The starting design was a nanobody that sat against endodeoxyribonuclease RusA from Collinsella, using all three CDRs and part of its framework. The structures and every rise or fall in binding described here came from computation, with no measurement to confirm them.

Target: MARRELIDRLEFFIPTNRVAKNGRKQGMDGLNEIVRQSRGNVHLANKRKYENERHVAKYALEAMKEAGWVADERLCFVELTFIEPDKRRDDDNVFAGAKYILDALCRPHPRGGRIIHSNGVGAFFDDDPFHVALHCKRGEPDKQNPGVRVRITRMVEDGS

Starting nanobody: EVQLVESGGGLVRAGGSLRLSCAASLRTSTFVINGMGWFRQDPGKEREFVAAIIWIPGFTSYPDSVKGRFTISKDNARNAVYLQMNNLKPEDTAVYYCAVALVSLDPTTPKTYWGQGTQVTVSS

Predicted starting complex, target first:
Amino acid sequence: MARRELIDRLEFFIPTNRVAKNGRKQGMDGLNEIVRQSRGNVHLANKRKYENERHVAKYALEAMKEAGWVADERLCFVELTFIEPDKRRDDDNVFAGAKYILDALCRPHPRGGRIIHSNGVGAFFDDDPFHVALHCKRGEPDKQNPGVRVRITRMVEDGS
Amino acid sequence: EVQLVESGGGLVRAGGSLRLSCAASLRTSTFVINGMGWFRQDPGKEREFVAAIIWIPGFTSYPDSVKGRFTISKDNARNAVYLQMNNLKPEDTAVYYCAVALVSLDPTTPKTYWGQGTQVTVSS
Repeated sequence: MARRELIDRLEFFIPTNRVAKNGRKQGMDGLNEIVRQSRGNVHLANKRKYENERHVAKYALEAMKEAGWVADERLCFVELTFIEPDKRRDDDNVFAGAKYILDALCRPHPRGGRIIHSNGVGAFFDDDPFHVALHCKRGEPDKQNPGVRVRITRMVEDGS
Repeated sequence: EVQLVESGGGLVRAGGSLRLSCAASLRTSTFVINGMGWFRQDPGKEREFVAAIIWIPGFTSYPDSVKGRFTISKDNARNAVYLQMNNLKPEDTAVYYCAVALVSLDPTTPKTYWGQGTQVTVSS
């Protein structure tokens, strides 16, 4: 490196929690699934969002414990690699899932008299662009193990 | 370097609306926009988060105090964000600051630049 940097890294894989009736594994909820759930019942849509956040949280907590990872105020570079079973869903659909993934990773904190991200595990300090630099991409399709690979890195900030 | 040009503040009656604008003028060599947002500050208090947008893929963030009333949006071509503030309340009175979150490409370094602020006053 051209400068002295402290680099912390947290990496983990979130296997899909979405399986078709015939047992085929599908990519995690994207935009189409989120919209369809909202049309059916607000109560069910909220429940599914919570289920997705808890699913993400499970794998994040295991990785955080193993790495000794604790959030701080540094900007986190968050790379999400979406592993789909095939190429049928477009990027706008697939990357919509980044929202509940970030919500599940953010620390619970007070805002406007409430605790926001109350289900968040605290892998990073806040889910705004001053604390998260997000990069979403697709990996090679995988019918056997679709899911999302997460890589979070932190660097020493410039002396400002 | 980086300049932020804010506009759209003013005096409005409770229940009214205002639209704030902020455009970022960037050097093109080392920085990309990670996102932009709005903060507000009452005299003698800490700066309060109001709204932000992650530039790609456009995720927005709001505190409960403004959720449903305020909407942030962006214009990629102009490097600009807008804050539509509806159903304004006297407690929304503050100086509103635009902020841009930049990331340098080499070395990777975050930087935040702030606007000068624009006064929003909501009278009953």

Residues are numbered sequentially along each chain, not by an antibody scheme. The target loop bearing Pro129 and Phe130 lay against the binder's Phe39, Ala52, Ile54, Ala99, Ala101 and Thr112. In CDR1, Asn34 hydrogen-bonded to the backbone of target Pro129 and Val132. In CDR2, Phe59 rested on the target's helical Ala98, Lys99 and Leu102 and on Leu134. CDR3 reached target Phe77 through Val103 and Thr108, and Leu75 through Pro110. Framework Phe49 and Pro63 met target Arg111, while Asp64 formed a salt bridge with target Arg114. This design was the first running best, and all mutations were made in the binder.

The first candidate was A101E. Taken alone, it was predicted to bind far less tightly than the running best. Ala101 in CDR3 had fitted against target Pro129 and Phe130, and with glutamate the nanobody could not be placed reliably. A longer, charged side chain probably had neither room nor a polar partner against those rings.

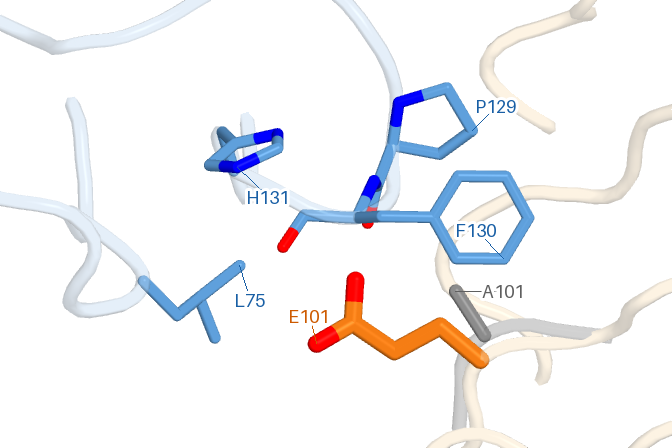
A101E laid onto the earlier pose near target Pro129 and Phe130, with the old side chain gray, the new one orange and target residues blue. Throughout, dashed lines are the polar contacts of just the one model drawn; the text goes by what most predictions agree on, which may be fewer bonds.

With F59M and T109I in place, predicted binding fell. Phe59 had bridged the target's helix and Leu134, whereas Thr109 in CDR3 had no consistent partner. The variant's position on the target was uncertain. Trading a broad ring for flexible methionine may have weakened the helix contact, though the mutations were not separated.

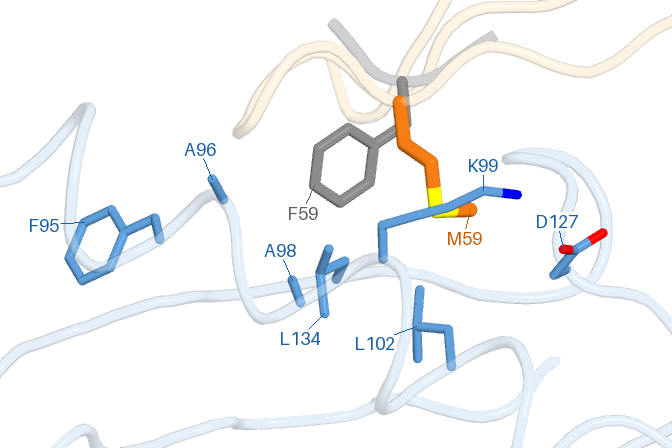
F59M near target Ala98, Lys99, Leu102 and Leu134.

For the P110A variant, the computed strength of binding grew. Ala110 kept proline's contact with target Leu75 and added a backbone-to-backbone hydrogen bond with target Val156, while binder Leu105 settled against target Phe77. Alanine has the backbone NH that proline lacks and allows more conformations, which plausibly let CDR3 pair with the target's main chain. P110A was carried forward.

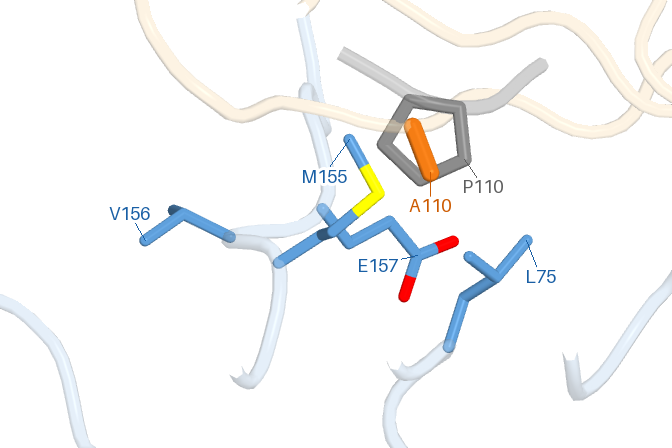
P110A beside target Leu75, Met155, Val156 and Glu157.

The candidate combining N34R and T112Y was expected to bind far less tightly than the running best. Asn34 had hydrogen-bonded to the target backbone and touched Ala133, and Thr112 had leaned on target Phe130. No dependable arrangement emerged for the variant. Arginine may have been too long to reproduce asparagine's close bonds, though tyrosine could also have contributed.

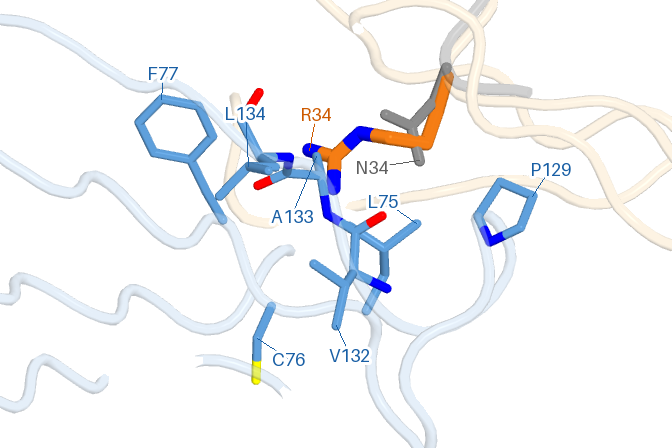
N34R laid onto the earlier pose near target Pro129, Val132 and Ala133.

With S61K and A99F in place, modelled binding dropped sharply. Ser61 in CDR2 had only grazed target Arg111 and Asp127, while Ala99 in CDR3 lay against target Phe130. The complex no longer had a well-defined geometry. A ring at position 99 might have crowded Phe130, or lysine might have been repelled by Arg111.

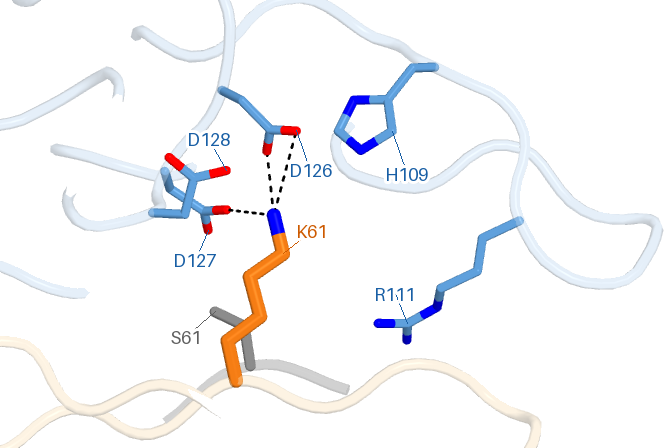
S61K near target Arg111, Asp126, Asp127 and Asp128.

For the G35R and S61M variant, predicted binding shrank greatly. Gly35 in CDR1 had just brushed target Pro129, and Ser61 had been similarly marginal. Again the nanobody could not be positioned with confidence. A glycine with little contact may still be supplying space that arginine would fill. Both longer replacements for Ser61 had now fared badly, but each had a companion mutation.

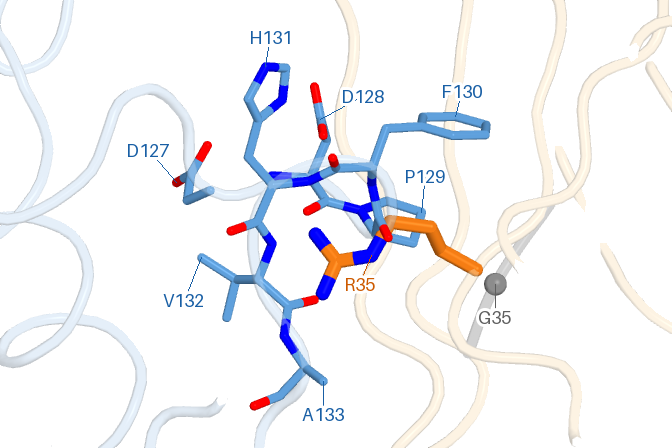
G35R laid onto the earlier pose near target Asp128, Pro129 and Phe130.

Taken together, N34D and G37N were predicted to leave binding far weaker than in the running best. No trustworthy placement was found. Aspartate resembles Asn34 in size but lacks the amide NH2 that can donate hydrogen bonds to the target's backbone carbonyls. Asparagine at position 37 also added bulk where glycine had skimmed target Phe130. Either could have been responsible.

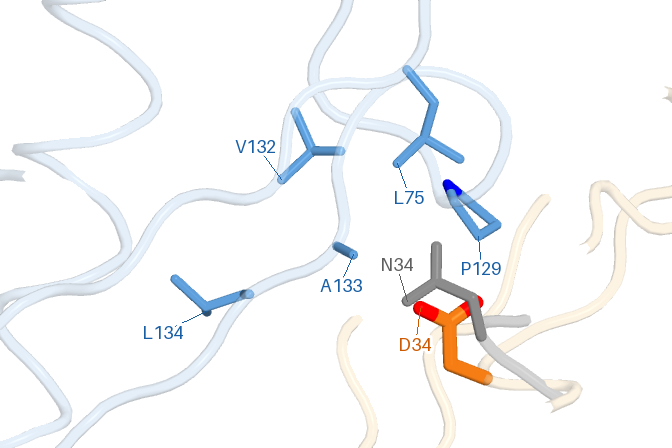
N34D laid onto the earlier pose near target Pro129, Val132 and Ala133.

With F31S and T109P in place, computed binding fell. In the running best, Phe31 of CDR1 grazed target Asp158, and Thr109 had come to rest on target Val156. Neither replacement held a lasting contact. Binder Val103 also left target Leu75, and Leu105 left Phe77, so proline may have reshaped CDR3, although F31S could have played a part.

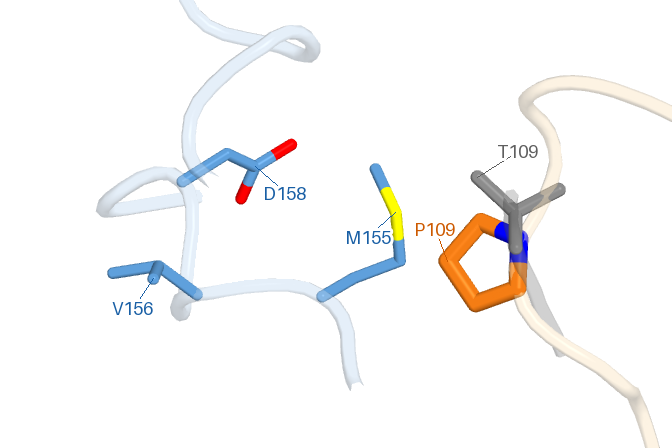
T109P near target Met155, Val156 and Asp158.

For the I56T and T112K variant, the predicted strength of binding grew. Thr56 in CDR2 only brushed target Leu134, as isoleucine had, and Lys112 lay against target Phe130, as threonine had. Lysine can offer an aromatic ring both its methylene chain and its positive charge, but the unchanged contacts did not explain the gain. Both mutations were carried forward.

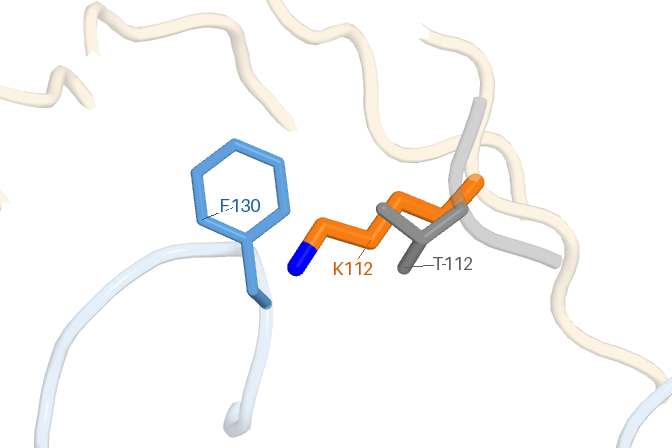
T112K beside target Phe130.

Taken alone, the V103Y variant was expected to bind less tightly than the running best. Val103 had been touching target Leu75 and Met155. Tyrosine kept Met155 but exchanged Leu75 for Phe77 and Ala133. Elsewhere, binder Asn34 gained packing against target Pro129 and Ala110 against Met155, while Phe59 lost Leu134. Despite the added contacts, the ring perhaps fitted this hydrophobic patch less comfortably than compact valine.

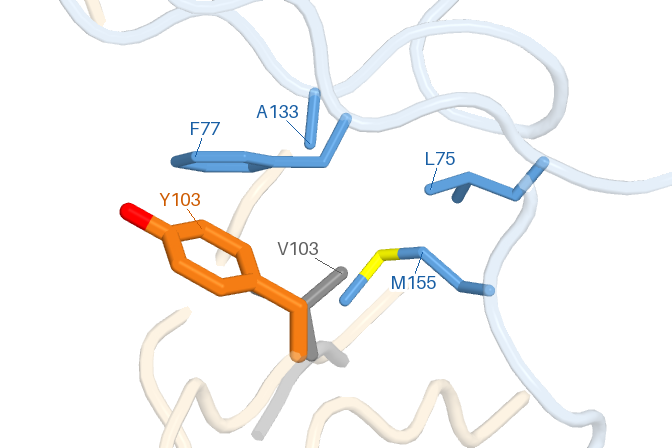
V103Y among target Leu75, Phe77, Ala133 and Met155.

With S104T in place, modelled binding stayed about level. Neither serine nor threonine engaged the target consistently at this CDR3 position, so the extra methyl group presumably had nothing to act on. Ser104 was retained.

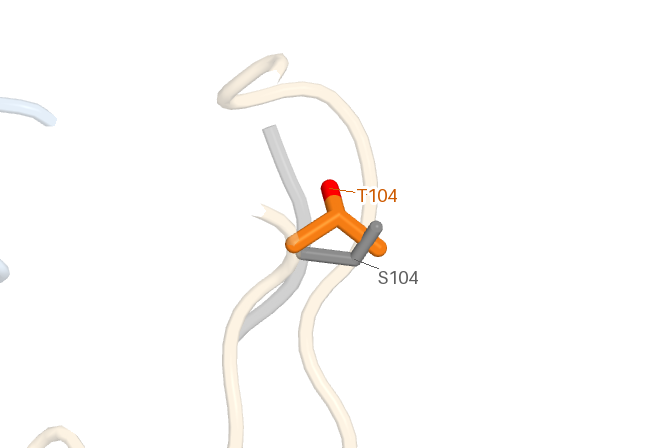
S104T, with no target residue close enough to be drawn.

For the I54M and T109A variant, predicted binding strengthened. Ile54 had rested on target Asp128 and Pro129, whereas the longer, unbranched methionine reached hydrophobic Val132 and Leu134. Binder Pro57 also met Leu134, which Phe59 gave up. Thr109 had by then been lying against target Asp158; alanine only skimmed Met155, Val156 and Asp158, while neighboring Ala110 gained Met155. The benefit could have come from CDR2 repacking, a closer CDR3 fit, or both. The two mutations were carried forward.

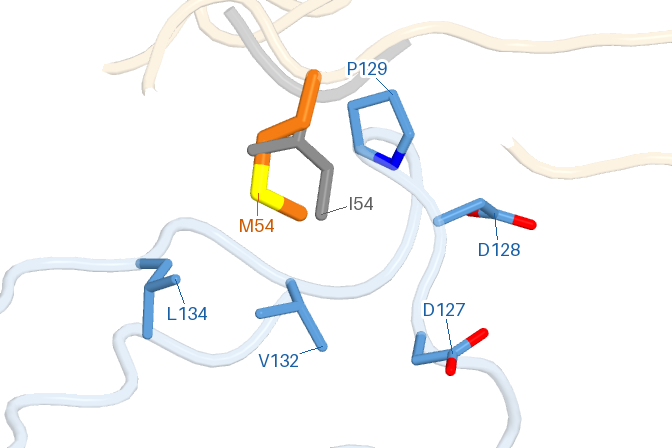
I54M near target Asp128, Pro129, Val132 and Leu134.

The candidate carrying P57V and A110L was predicted to bind less tightly than the running best. Val57 kept target Leu134 and added Phe95. Ala110 had been touching target Leu75 and Met155 and making backbone hydrogen bonds with Val156 and Asp158, but leucine kept only Leu75. Binder Thr108 lost its backbone bond to Val156, Val103 left Met155, and Pro107 left Phe77.

New contacts from binder Asn34 to the backbone of target Leu134, Met54 to Pro129 and Asp64 to Gly112 apparently did not compensate. Leucine has a backbone NH, so if position 110 caused the loss, bulk was the likelier reason.

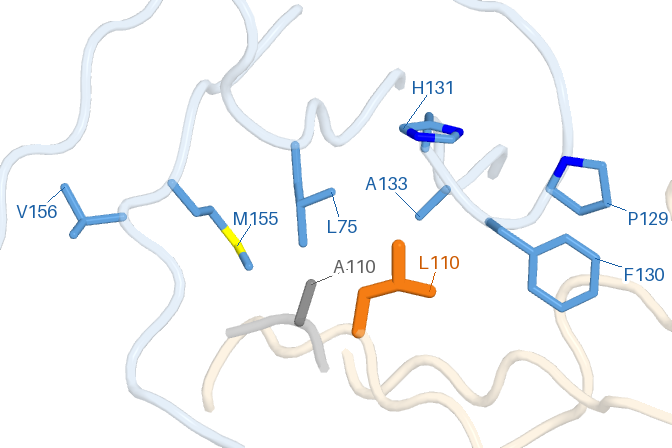
A110L near target Leu75, Met155 and Val156.

With A109T and A110P restoring the starting residues, computed binding fell. Thr109 had no stable partner, and Pro110 touched only target Leu75. The backbone bonds from positions 108 and 110 disappeared, as did the contacts of Val103 with target Met155 and Pro107 with Phe77, although Met54 regained Pro129. This agreed with the earlier effect of P110A alone, while leaving the share of position 109 unresolved.

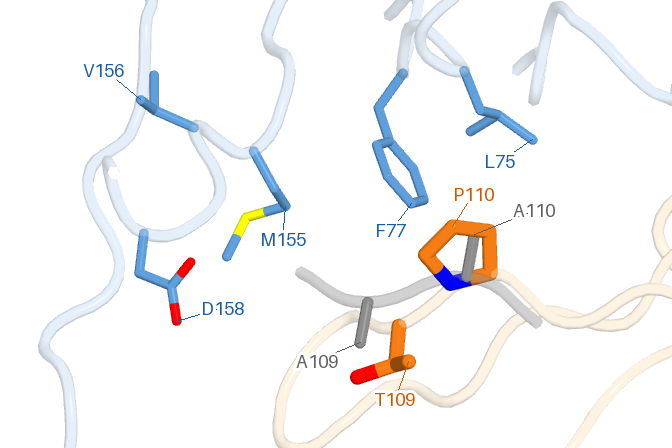
A110P and A109T near target Leu75, Met155, Val156 and Asp158.

For the T108W and K111Y variant, predicted binding shrank greatly. Trp108 lay on target Phe77 and Met155 but lacked threonine's backbone bond with Val156. Tyr111 touched target Gly159, whereas lysine had rested on the oppositely charged Asp158. Binder Ala110 also lost its bond to Val156, Val103 left Met155, and Pro107 left Phe77. Leu105 gained Phe77 and Asp64 gained Gly112, but the new packing seemed a poor exchange for main-chain pairing.

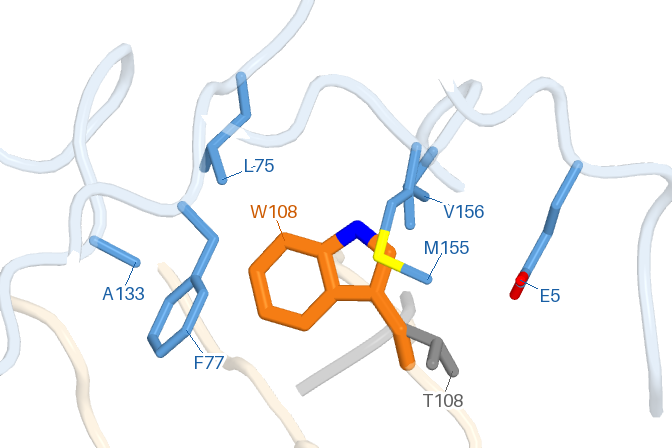
T108W near target Leu75, Phe77, Met155 and Val156.

The best design overall carried I54M, I56T, T109A, P110A and T112K. It had a confidently modelled interface and was predicted to bind far more tightly than the starting nanobody.

Final nanobody: EVQLVESGGGLVRAGGSLRLSCAASLRTSTFVINGMGWFRQDPGKEREFVAAIMWTPGFTSYPDSVKGRFTISKDNARNAVYLQMNNLKPEDTAVYYCAVALVSLDPTAAKKYWGQGTQVTVSS

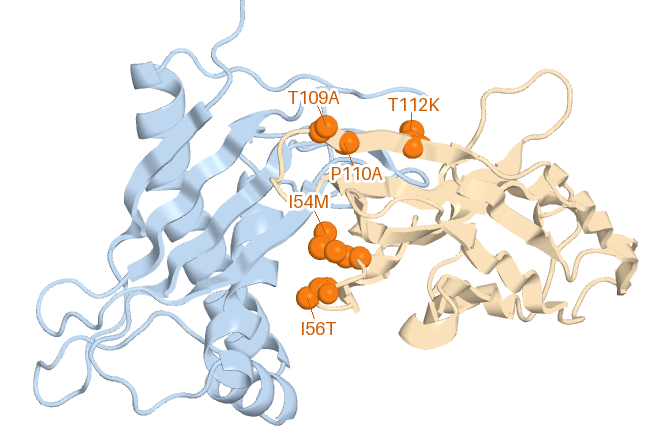
The final complex, with the target pale blue, the binder pale orange and side chains that differ from the start as orange spheres.

For this target, the predictions favored a close, largely nonpolar fit around its Pro129 and Phe130. On the binder, that meant small residues at 35, 37, 52, 99 and 101, flanked by Phe39 and Lys112, with Asn34 bonding to the target backbone. The favored design also set Met54 and Pro57 against target Leu134, aromatic Phe59 against the helix, and Asp64 opposite target Arg114, though Asp64 was never varied.

In CDR3, the predictions favored compact side chains that let the main chain pair with target Val156 and Asp158. Ala110 had the clearest support, accompanied by Val103, Pro107, Thr108, Ala109 and Lys111. They argued against glutamate at 101, tyrosine at 103 and proline at 110. On the weaker evidence of paired mutations, they also discouraged replacing Asn34 or Phe59, enlarging the small residues at 35, 37, 61 and 99, and adding bulk at 108 or 110 at the expense of backbone hydrogen bonds.